# Designing a minibinder against a Fusobacterium YjcQ family protein

The target is a YjcQ family protein from Fusobacterium, possibly a single domain of it.

Target sequence: MKDYFVSMYQILKLIEYCSHQDRFDYSLFEEDNLQISDKELKIILKNILNEELITGIILFPNLDGFKAVSPQLTTKGYEYLAENSSMKKAYKIAKEIKGWFPGF

Starting binder sequence: SEEELAMLEGFIIVFKVMLKDRKRKAEEKGETEIAAAIQDALNTIDNTPVEDQSYEDFLYIYKRLQKVAKRVRQ

This is the structural model for those sequences.
């Protein structure tokens, strides 16, 4: 299906975006928006948390889903985006977009 | 390559999610010209095959939207 590292990039960037918003909007992570199933999302988030790339996300033990408590990328998370060869070009362009958002 | 195209598709998906969220926020503030400009960008992205899009297109789109927002808010 969708490449794992593409999905990882999408999740990390969306968490970064949400960390700069007043409220965390869970609907942005829905399958219709990201083309990532709830099951796949849980797997990717588990891996992101195990690698300490983010803080402030708590996975439900039995449900598919998560709770966000002031989520942020860690320094390790930013380094992962900047240094991963498959993500590097996308990250470089996204970085030139000032603060990603806002700006409008 | 297929890998590069897949990454571009993933970038586009997230970029659109962020644009839709910014459009909703603009609508909540009554900034109808900004919301309309965002919709025009979304339509352009949706009407362009992924293989005809580039990362530089999205930087350009962002800068154009930023200009609209600056003009409207002055």
């Amino acid at each position: 299906m969708k490449d794992y590292f593409v999905s990882m990039y999408q999740i990390l960037k969306l968490i970064e975006y949400c960390s700069h918003q007043d409220r965390f909007d869970y609907s942005l992570f829905e399958e219709d928006n990201l083309q990532i199933s709830d099951k796949e999302l849980k797997i990717i988030l588990k891996n992101i948390l195990n690698e300490e790339l983010i803080t402030g996300i708590i996975l439900f033990p039995n449900l598919d889903g998560f709770k966000a408590v002031s989520p942020q990328l860690t320094t390790k998370g930013y380094e992962y985006l900047a240094e991963n060869s498959s993500m590097k070009k996308a990250y470089k362009i996204a970085k030139e977009i000032k603060g990603w958002f806002p700006g409008f | 390559s297929e890998e590069e195209l897949a990454m571009l598709e993933g970038f586009i998906i997230v970029f659109k999610v962020m644009l839709k969220d910014r459009k909703r926020k603009a609508e909540e503030k009554g900034e109808t010209e900004i919301a309309a400009a965002i919709q025009d960008a979304l339509n352009t992205i949706d009407n362009t095959p992924v293989e005809d899009q580039s990362y530089e297109d999205f930087l350009y789109i962002y800068k154009r939207l930023q200009k609209v927002a600056k003009r409207v808010r002055q």

All structures and binding effects described here are computed predictions, not measurements made at the bench.

## Design 1: Val14Lys/Arg22Gln/Glu56Gln

Val14Lys/Arg22Gln/Glu56Gln is predicted to impair binding relative to the starting binder, our initial reference. The first two swaps lie in binder helix 1 and the last in helix 3. Neither molecule docks convincingly, so contacts cannot explain the decline, and we keep the starting sequence.

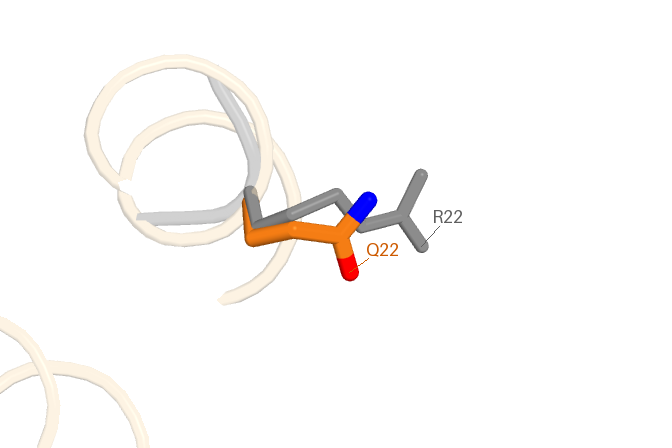
Arg22Gln with the old binder overlaid on the new pose, old side chain gray and new orange; target residues, blue in these close-ups, are too distant to appear. These views use one predicted model apiece and draw its polar contacts as dashes; only those that persist from model to model count as bonds in the text.

## Design 2: Ala6Glu

Ala6Glu is predicted to leave binding about the same. It adds a negative charge near the start of helix 1, but the binder's placement remains uncertain. The reference stands.

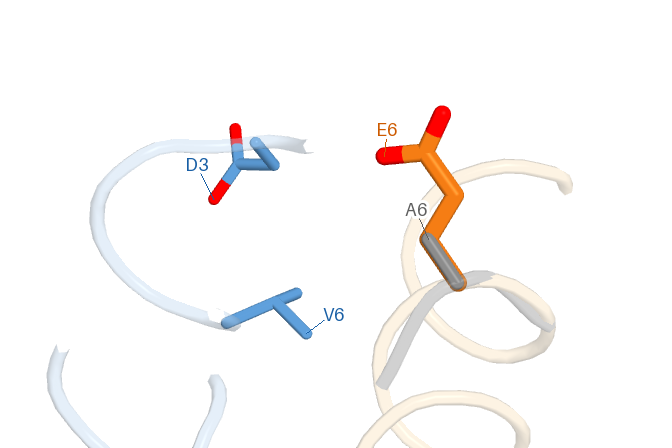
Ala6Glu, with target Asp3 and Val6.

## Design 3: Gly10Ala/Ile13Asn/Met18Phe

Together, Gly10Ala/Ile13Asn/Met18Phe are predicted to diminish binding. Helix 1 gains a methyl group, trades a hydrophobic side chain for an amide and acquires an aromatic ring. With no reliable complex to inspect, I cannot say which matters, and none is kept.

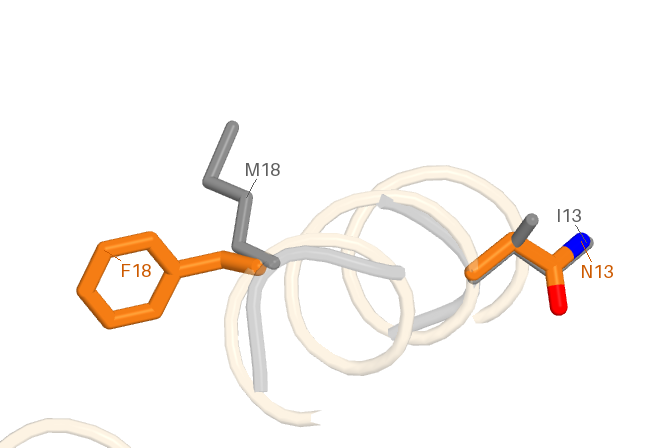
Met18Phe and Ile13Asn with the old binder overlaid on the new pose, and no target residue near enough to draw.

## Design 4: Ala6Ser

With Ala6Ser, predicted binding is essentially unchanged. A small hydroxyl at this helix 1 position does no more to settle the pose than the carboxylate did, so alanine stays.

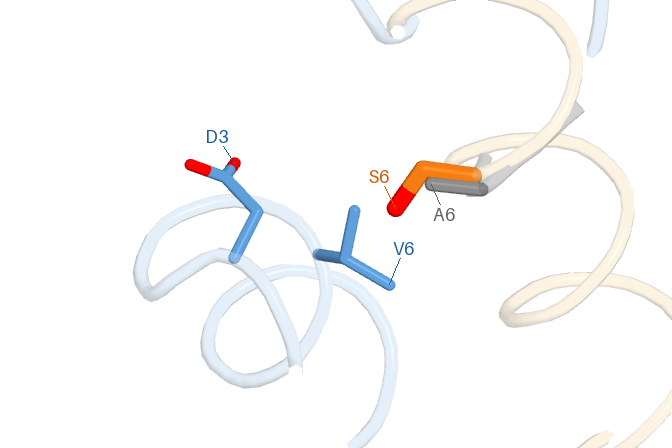
Ala6Ser beside target Asp3 and Val6.

## Design 5: Arg22Gln

On its own, Arg22Gln is predicted to improve binding, and a credible complex emerges. From helix 1, the binder's Gln22 hydrogen-bonds to target Tyr17 and Gln21 and rests against target Phe101 and Phe104. A neutral amide that both donates and accepts hydrogen bonds plausibly suits this partly aromatic site better than a long, charged arginine.

This becomes the reference. Design 1 carried the same swap, which suggests that Val14Lys, Glu56Gln or both cancelled its benefit there.

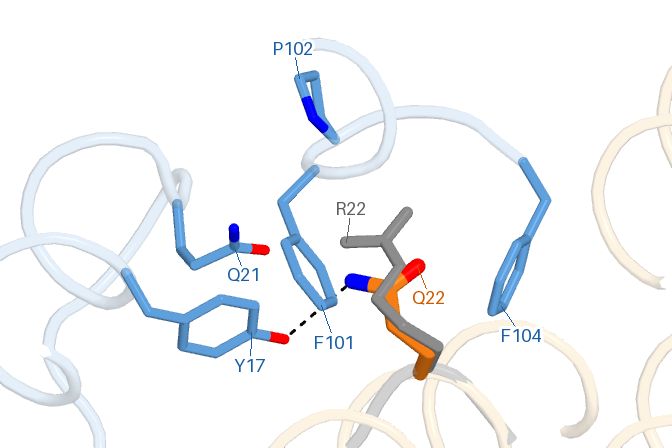
Arg22Gln among target Tyr17, Gln21, Phe101 and Phe104.

## Design 6: Lys25Tyr

Lys25Tyr is predicted to impair binding severely. In the reference, the binder's Lys25 reaches from helix 1 to hydrogen-bond with target Gln21; with tyrosine there, the docking becomes unreliable. The bulky phenol may fit poorly, and the collapse need not reflect the lost hydrogen bond alone. We retain lysine.

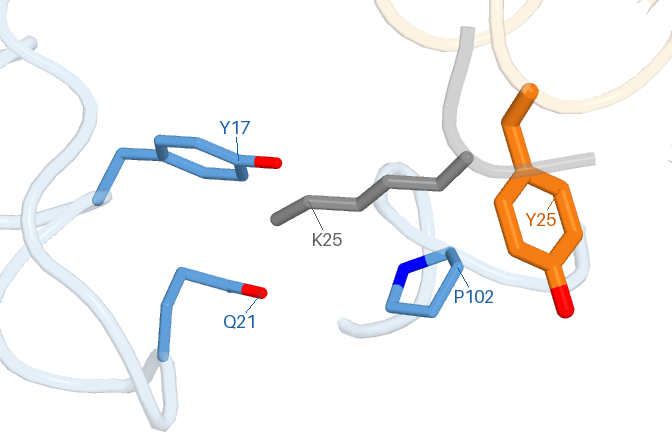
Lys25Tyr near target Tyr17, Gln21 and Pro102.

## Design 7: Tyr55Val

A large drop is the forecast for Tyr55Val, which is predicted to diminish binding. The binder's Tyr55, in helix 3, lies across Lys89, Ala90 and Ile93 of a target helix, whereas the valine variant finds no dependable pose. Small alanines leave room for a broad ring, and a short, branched valine probably cannot cover that surface. The reference is unchanged.

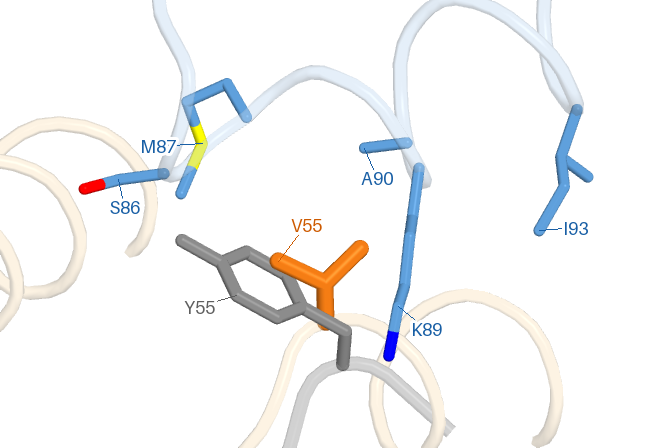
Tyr55Val facing target Lys89, Ala90 and Ile93.

## Design 8: Gln22Ile/Lys25Ile/Tyr55Phe

The combination Gln22Ile/Lys25Ile/Tyr55Phe is predicted to impair binding greatly. The isoleucines cannot make the side-chain hydrogen bonds that binder Gln22 and Lys25 formed around target Tyr17 and Gln21, while phenylalanine preserves the ring at 55 without its hydroxyl. The defined pose disappears. I suspect the loss of polar groups in helix 1, but the swaps cannot be separated, and all are dropped.

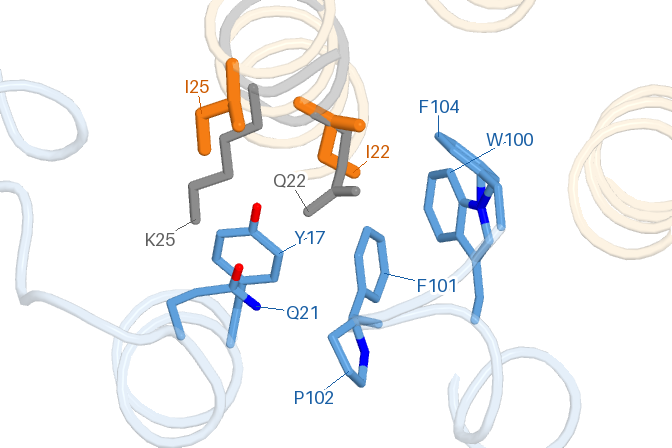
Gln22Ile and Lys25Ile overlaid on the reference pose, with target Tyr17, Gln21, Phe101 and Phe104.

## Design 9: Ala6Asn/Asp21Tyr/Tyr62Phe

Ala6Asn/Asp21Tyr/Tyr62Phe is predicted to diminish binding sharply. In the reference, binder Ala6 only grazes target Val6. Binder Asp21 hydrogen-bonds to target Tyr17 and touches Leu28, although it sits near the like-charged Asp25. Binder Tyr62, in helix 3, contacts target Ile97 and Trp100 and hydrogen-bonds to the latter's backbone.

The variant removes that charge repulsion yet has no trustworthy pose. Crowding at 21 or the loss of polar contacts could be responsible. Nothing is carried forward.

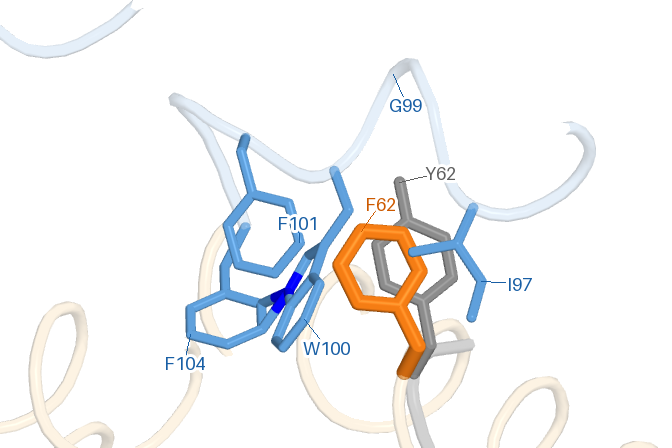
Tyr62Phe overlaid on the reference pose, beside target Ile97, Trp100 and Phe101.

## Design 10: Met7Phe/Phe11Ile/Met18Phe

Taken together, Met7Phe/Phe11Ile/Met18Phe are predicted to impair binding heavily. All sit on the contact face of helix 1. Binder Met7 nestles among target Val6, Tyr9, Ser86, Met87 and Ala90; Phe11 meets target Tyr9, Ala90, Ile93 and Ala94; and Met18 touches target Lys13, Tyr17 and Phe101.

Each position stays hydrophobic, but the complex is no longer well defined. Shape therefore seems to matter, whether the trouble is rigid rings replacing flexible methionines or the smaller residue at 11. The reference holds.

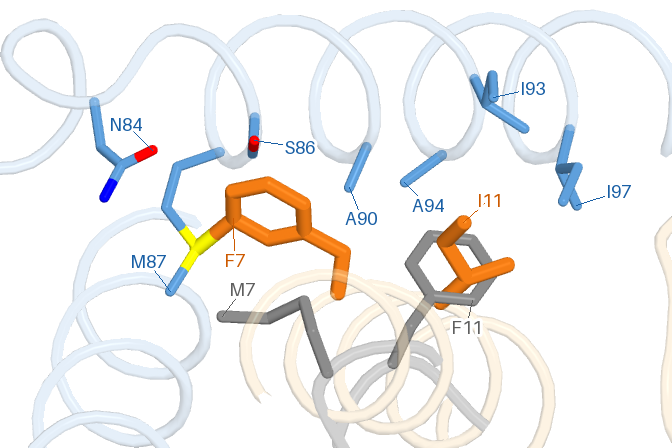
Met7Phe and Phe11Ile, with target Ser86, Met87, Ala90, Ile93 and Ala94.

## Design 11: Met18Ile

Met18Ile is predicted to boost binding. The binder's Ile18 keeps methionine's contacts with target Tyr17 and Phe101 but no longer reaches Lys13. Nearby, binder Leu19 switches from target Trp100 to Phe101, binder Tyr62 also picks up Phe101, and binder Gln22 loses its hydrogen bond to target Gln21.

A more compact aliphatic side chain may let the target's Phe101 settle against the binder. We adopt this as the reference.

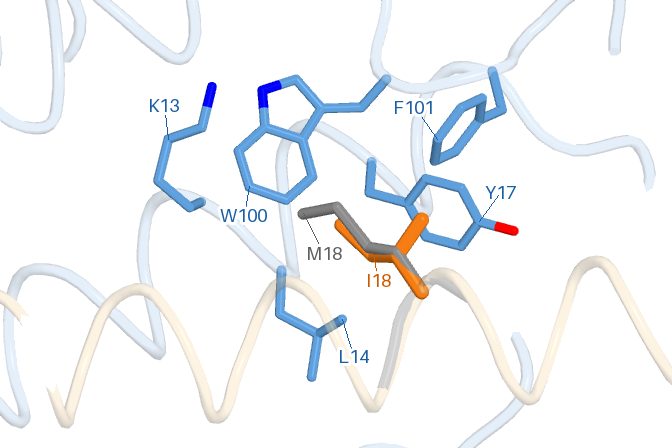
Met18Ile among target Lys13, Tyr17, Trp100 and Phe101.

## Design 12: Ala6Glu/Phe15Tyr/Lys63Val

Adding Ala6Glu/Phe15Tyr/Lys63Val is predicted to improve binding. In helix 3, binder Lys63 had no consistent partner, whereas Val63 meets target Ile97 and Trp100, a sensible match for a nonpolar side chain. The helix 1 swaps look less helpful: Glu6 approaches the like-charged target Asp3, and Tyr15 lacks the steady contact Phe15 had with target Ile97.

Elsewhere, the backbone of binder Gly10 gains a hydrogen bond to target Gln10, and binder Val14 and Gln22 pack against target Leu14 and Tyr17, respectively. Binder Ile18 and Leu19 lose target Phe101. Valine is a tempting explanation for the gain, but it is not tested alone, and the whole set enters the reference.

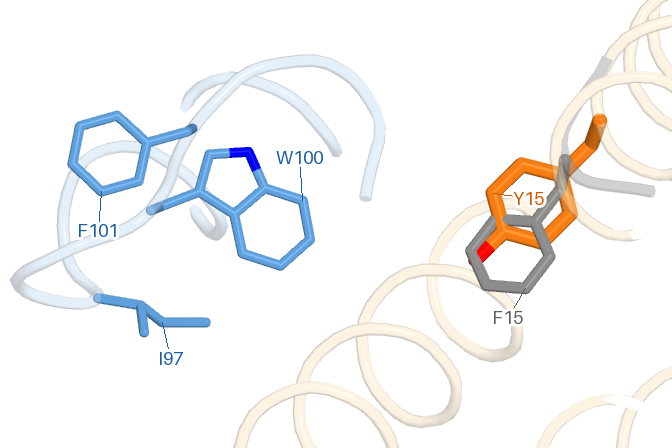
Phe15Tyr near target Ile97, Trp100 and Phe101.

## Design 13: Phe58Leu

Phe58Leu is predicted to diminish binding drastically. Neither side chain at this helix 3 position makes steady contact with the target, yet the pose shifts. Binder Met7 leaves target Tyr9, and binder Gln22 loses both its hydrogen bond to target Tyr17 and its contact with Phe104. Binder Tyr15, Tyr62 and Val63 find new partners in target Lys13, Met87 and Ala94, respectively, evidently without compensating.

The effect appears indirect, perhaps because phenylalanine helps hold the binder's helices in register. Phe58 stays.

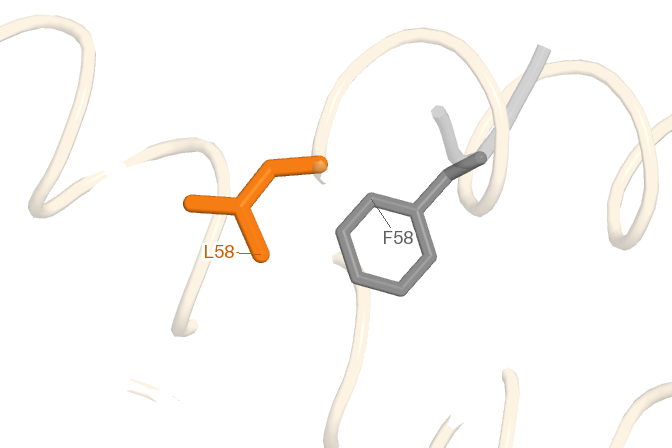
Phe58Leu with the old binder overlaid on the new pose, and no target residue within drawing range.

## Design 14: Ile18Leu/Lys25His/Tyr62Asn

For Ile18Leu/Lys25His/Tyr62Asn, the result is a gain: the set is predicted to boost binding. Binder Leu18 keeps target Tyr17 and adds Phe104. His25 merely brushes target Tyr17 and Gln21, so lysine's hydrogen bond is dispensable in this setting. At binder position 62, tyrosine's packing against target Trp100 and Phe104 gives way to an asparagine that touches Ile97 and hydrogen-bonds to the Lys98 backbone. A short amide is well suited to a loop's exposed peptide groups.

Binder Phe11 also gains target Ile93 and Ala94, and binder Ile13 gains target Gln10. Binder Gly10 loses its backbone hydrogen bond, while Gln22 gives up packing against target Tyr17 and Phe104 but still hydrogen-bonds to Tyr17. The swaps share the credit and form the new reference.

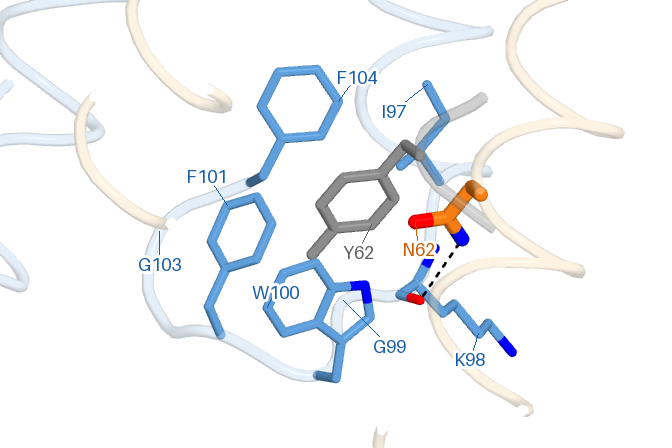
Tyr62Asn beside target Ile97, Lys98, Trp100 and Phe104.

## Design 15: Gln22Tyr

Gln22Tyr is predicted to impair binding profoundly. The reference's Gln22 hydrogen-bonds to target Tyr17 while tucked against target Trp100 and Phe101, and the variant cannot be placed with confidence. Aromatic neighbors might seem to invite another ring, but tyrosine is probably too large and rigid to reproduce the amide's geometry. We keep glutamine.

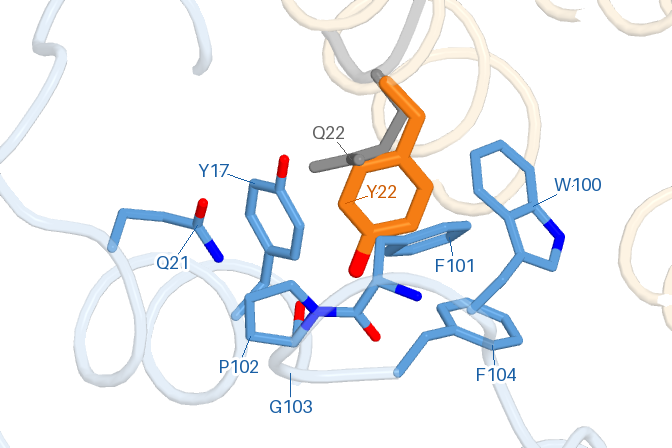
Gln22Tyr overlaid on the reference pose, among target Tyr17, Trp100, Phe101 and Phe104.

## Design 16: Leu18Trp/Gln22Ile/Ile38Trp

Leu18Trp/Gln22Ile/Ile38Trp is predicted to diminish binding by a wide margin. Large indoles replace binder Leu18, which lay against target Tyr17 and Phe104, and binder Ile38, which met target Trp100 from helix 2. Isoleucine at 22 again removes the amide. No convincing pose survives, and crowding, the missing hydrogen bond or both could explain it. These swaps are discarded.

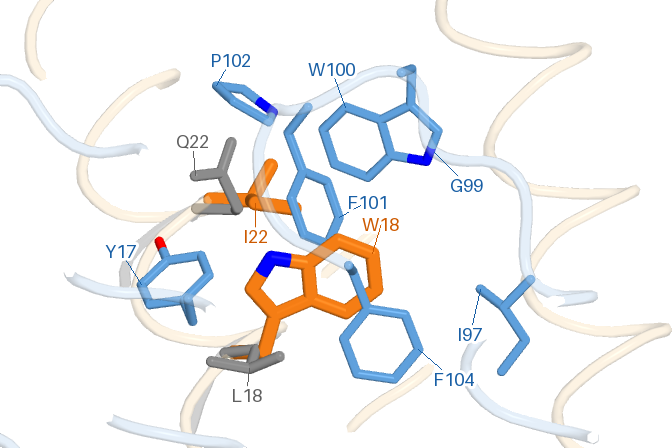
Leu18Trp and Gln22Ile overlaid on the reference pose, with target Tyr17, Trp100, Phe101 and Phe104.

## What the target wants from a binder

Design 14 is the best overall, with a confidently modelled interface and far better predicted binding than the start. It carries Ala6Glu/Phe15Tyr/Met18Leu/Arg22Gln/Lys25His/Tyr62Asn/Lys63Val.

Final binder sequence: SEEELEMLEGFIIVYKVLLKDQKRHAEEKGETEIAAAIQDALNTIDNTPVEDQSYEDFLYINVRLQKVAKRVRQ

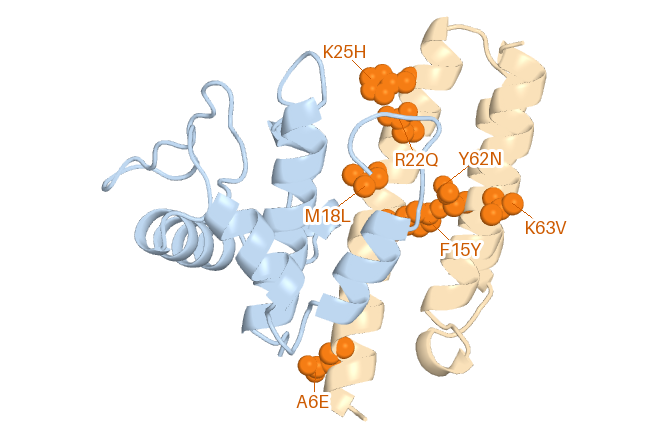
The whole final complex, with the target pale blue, the binder pale orange and side chains that differ from the start as orange spheres.

The predictions favor a hydrophobic face, supplied by binder Met7, Phe11, Tyr55 and Leu59, against the target surface around Tyr9, Ala90 and Ile93. Around the target's Trp100, they favor the largely aliphatic cradle of binder Ile34, Ile38, Leu65, Gln66 and Ala69, with binder Asn62 and Arg73 hydrogen-bonding to that loop's backbone. Much of this is read from the modelled contacts rather than from individual swaps.

At the target's Tyr17, the preferred arrangement is a compact aliphatic residue at binder position 18 and hydrogen bonds from binder Asp21 and Gln22, with binder Arg24 pairing with target Asp25 nearby. Glutamine at 22 has the clearest support, since arginine and tyrosine each fare worse in direct comparison.

The predictions argue against tyrosine at binder position 25, valine at 55 and leucine at 58, even though 58 makes no steady contact with the target. Aromatics at 18 and isoleucine at 22 are also suspect, though they appear only in combinations. Overall, the models favor closely fitting nonpolar side chains and well-placed amides over added bulk.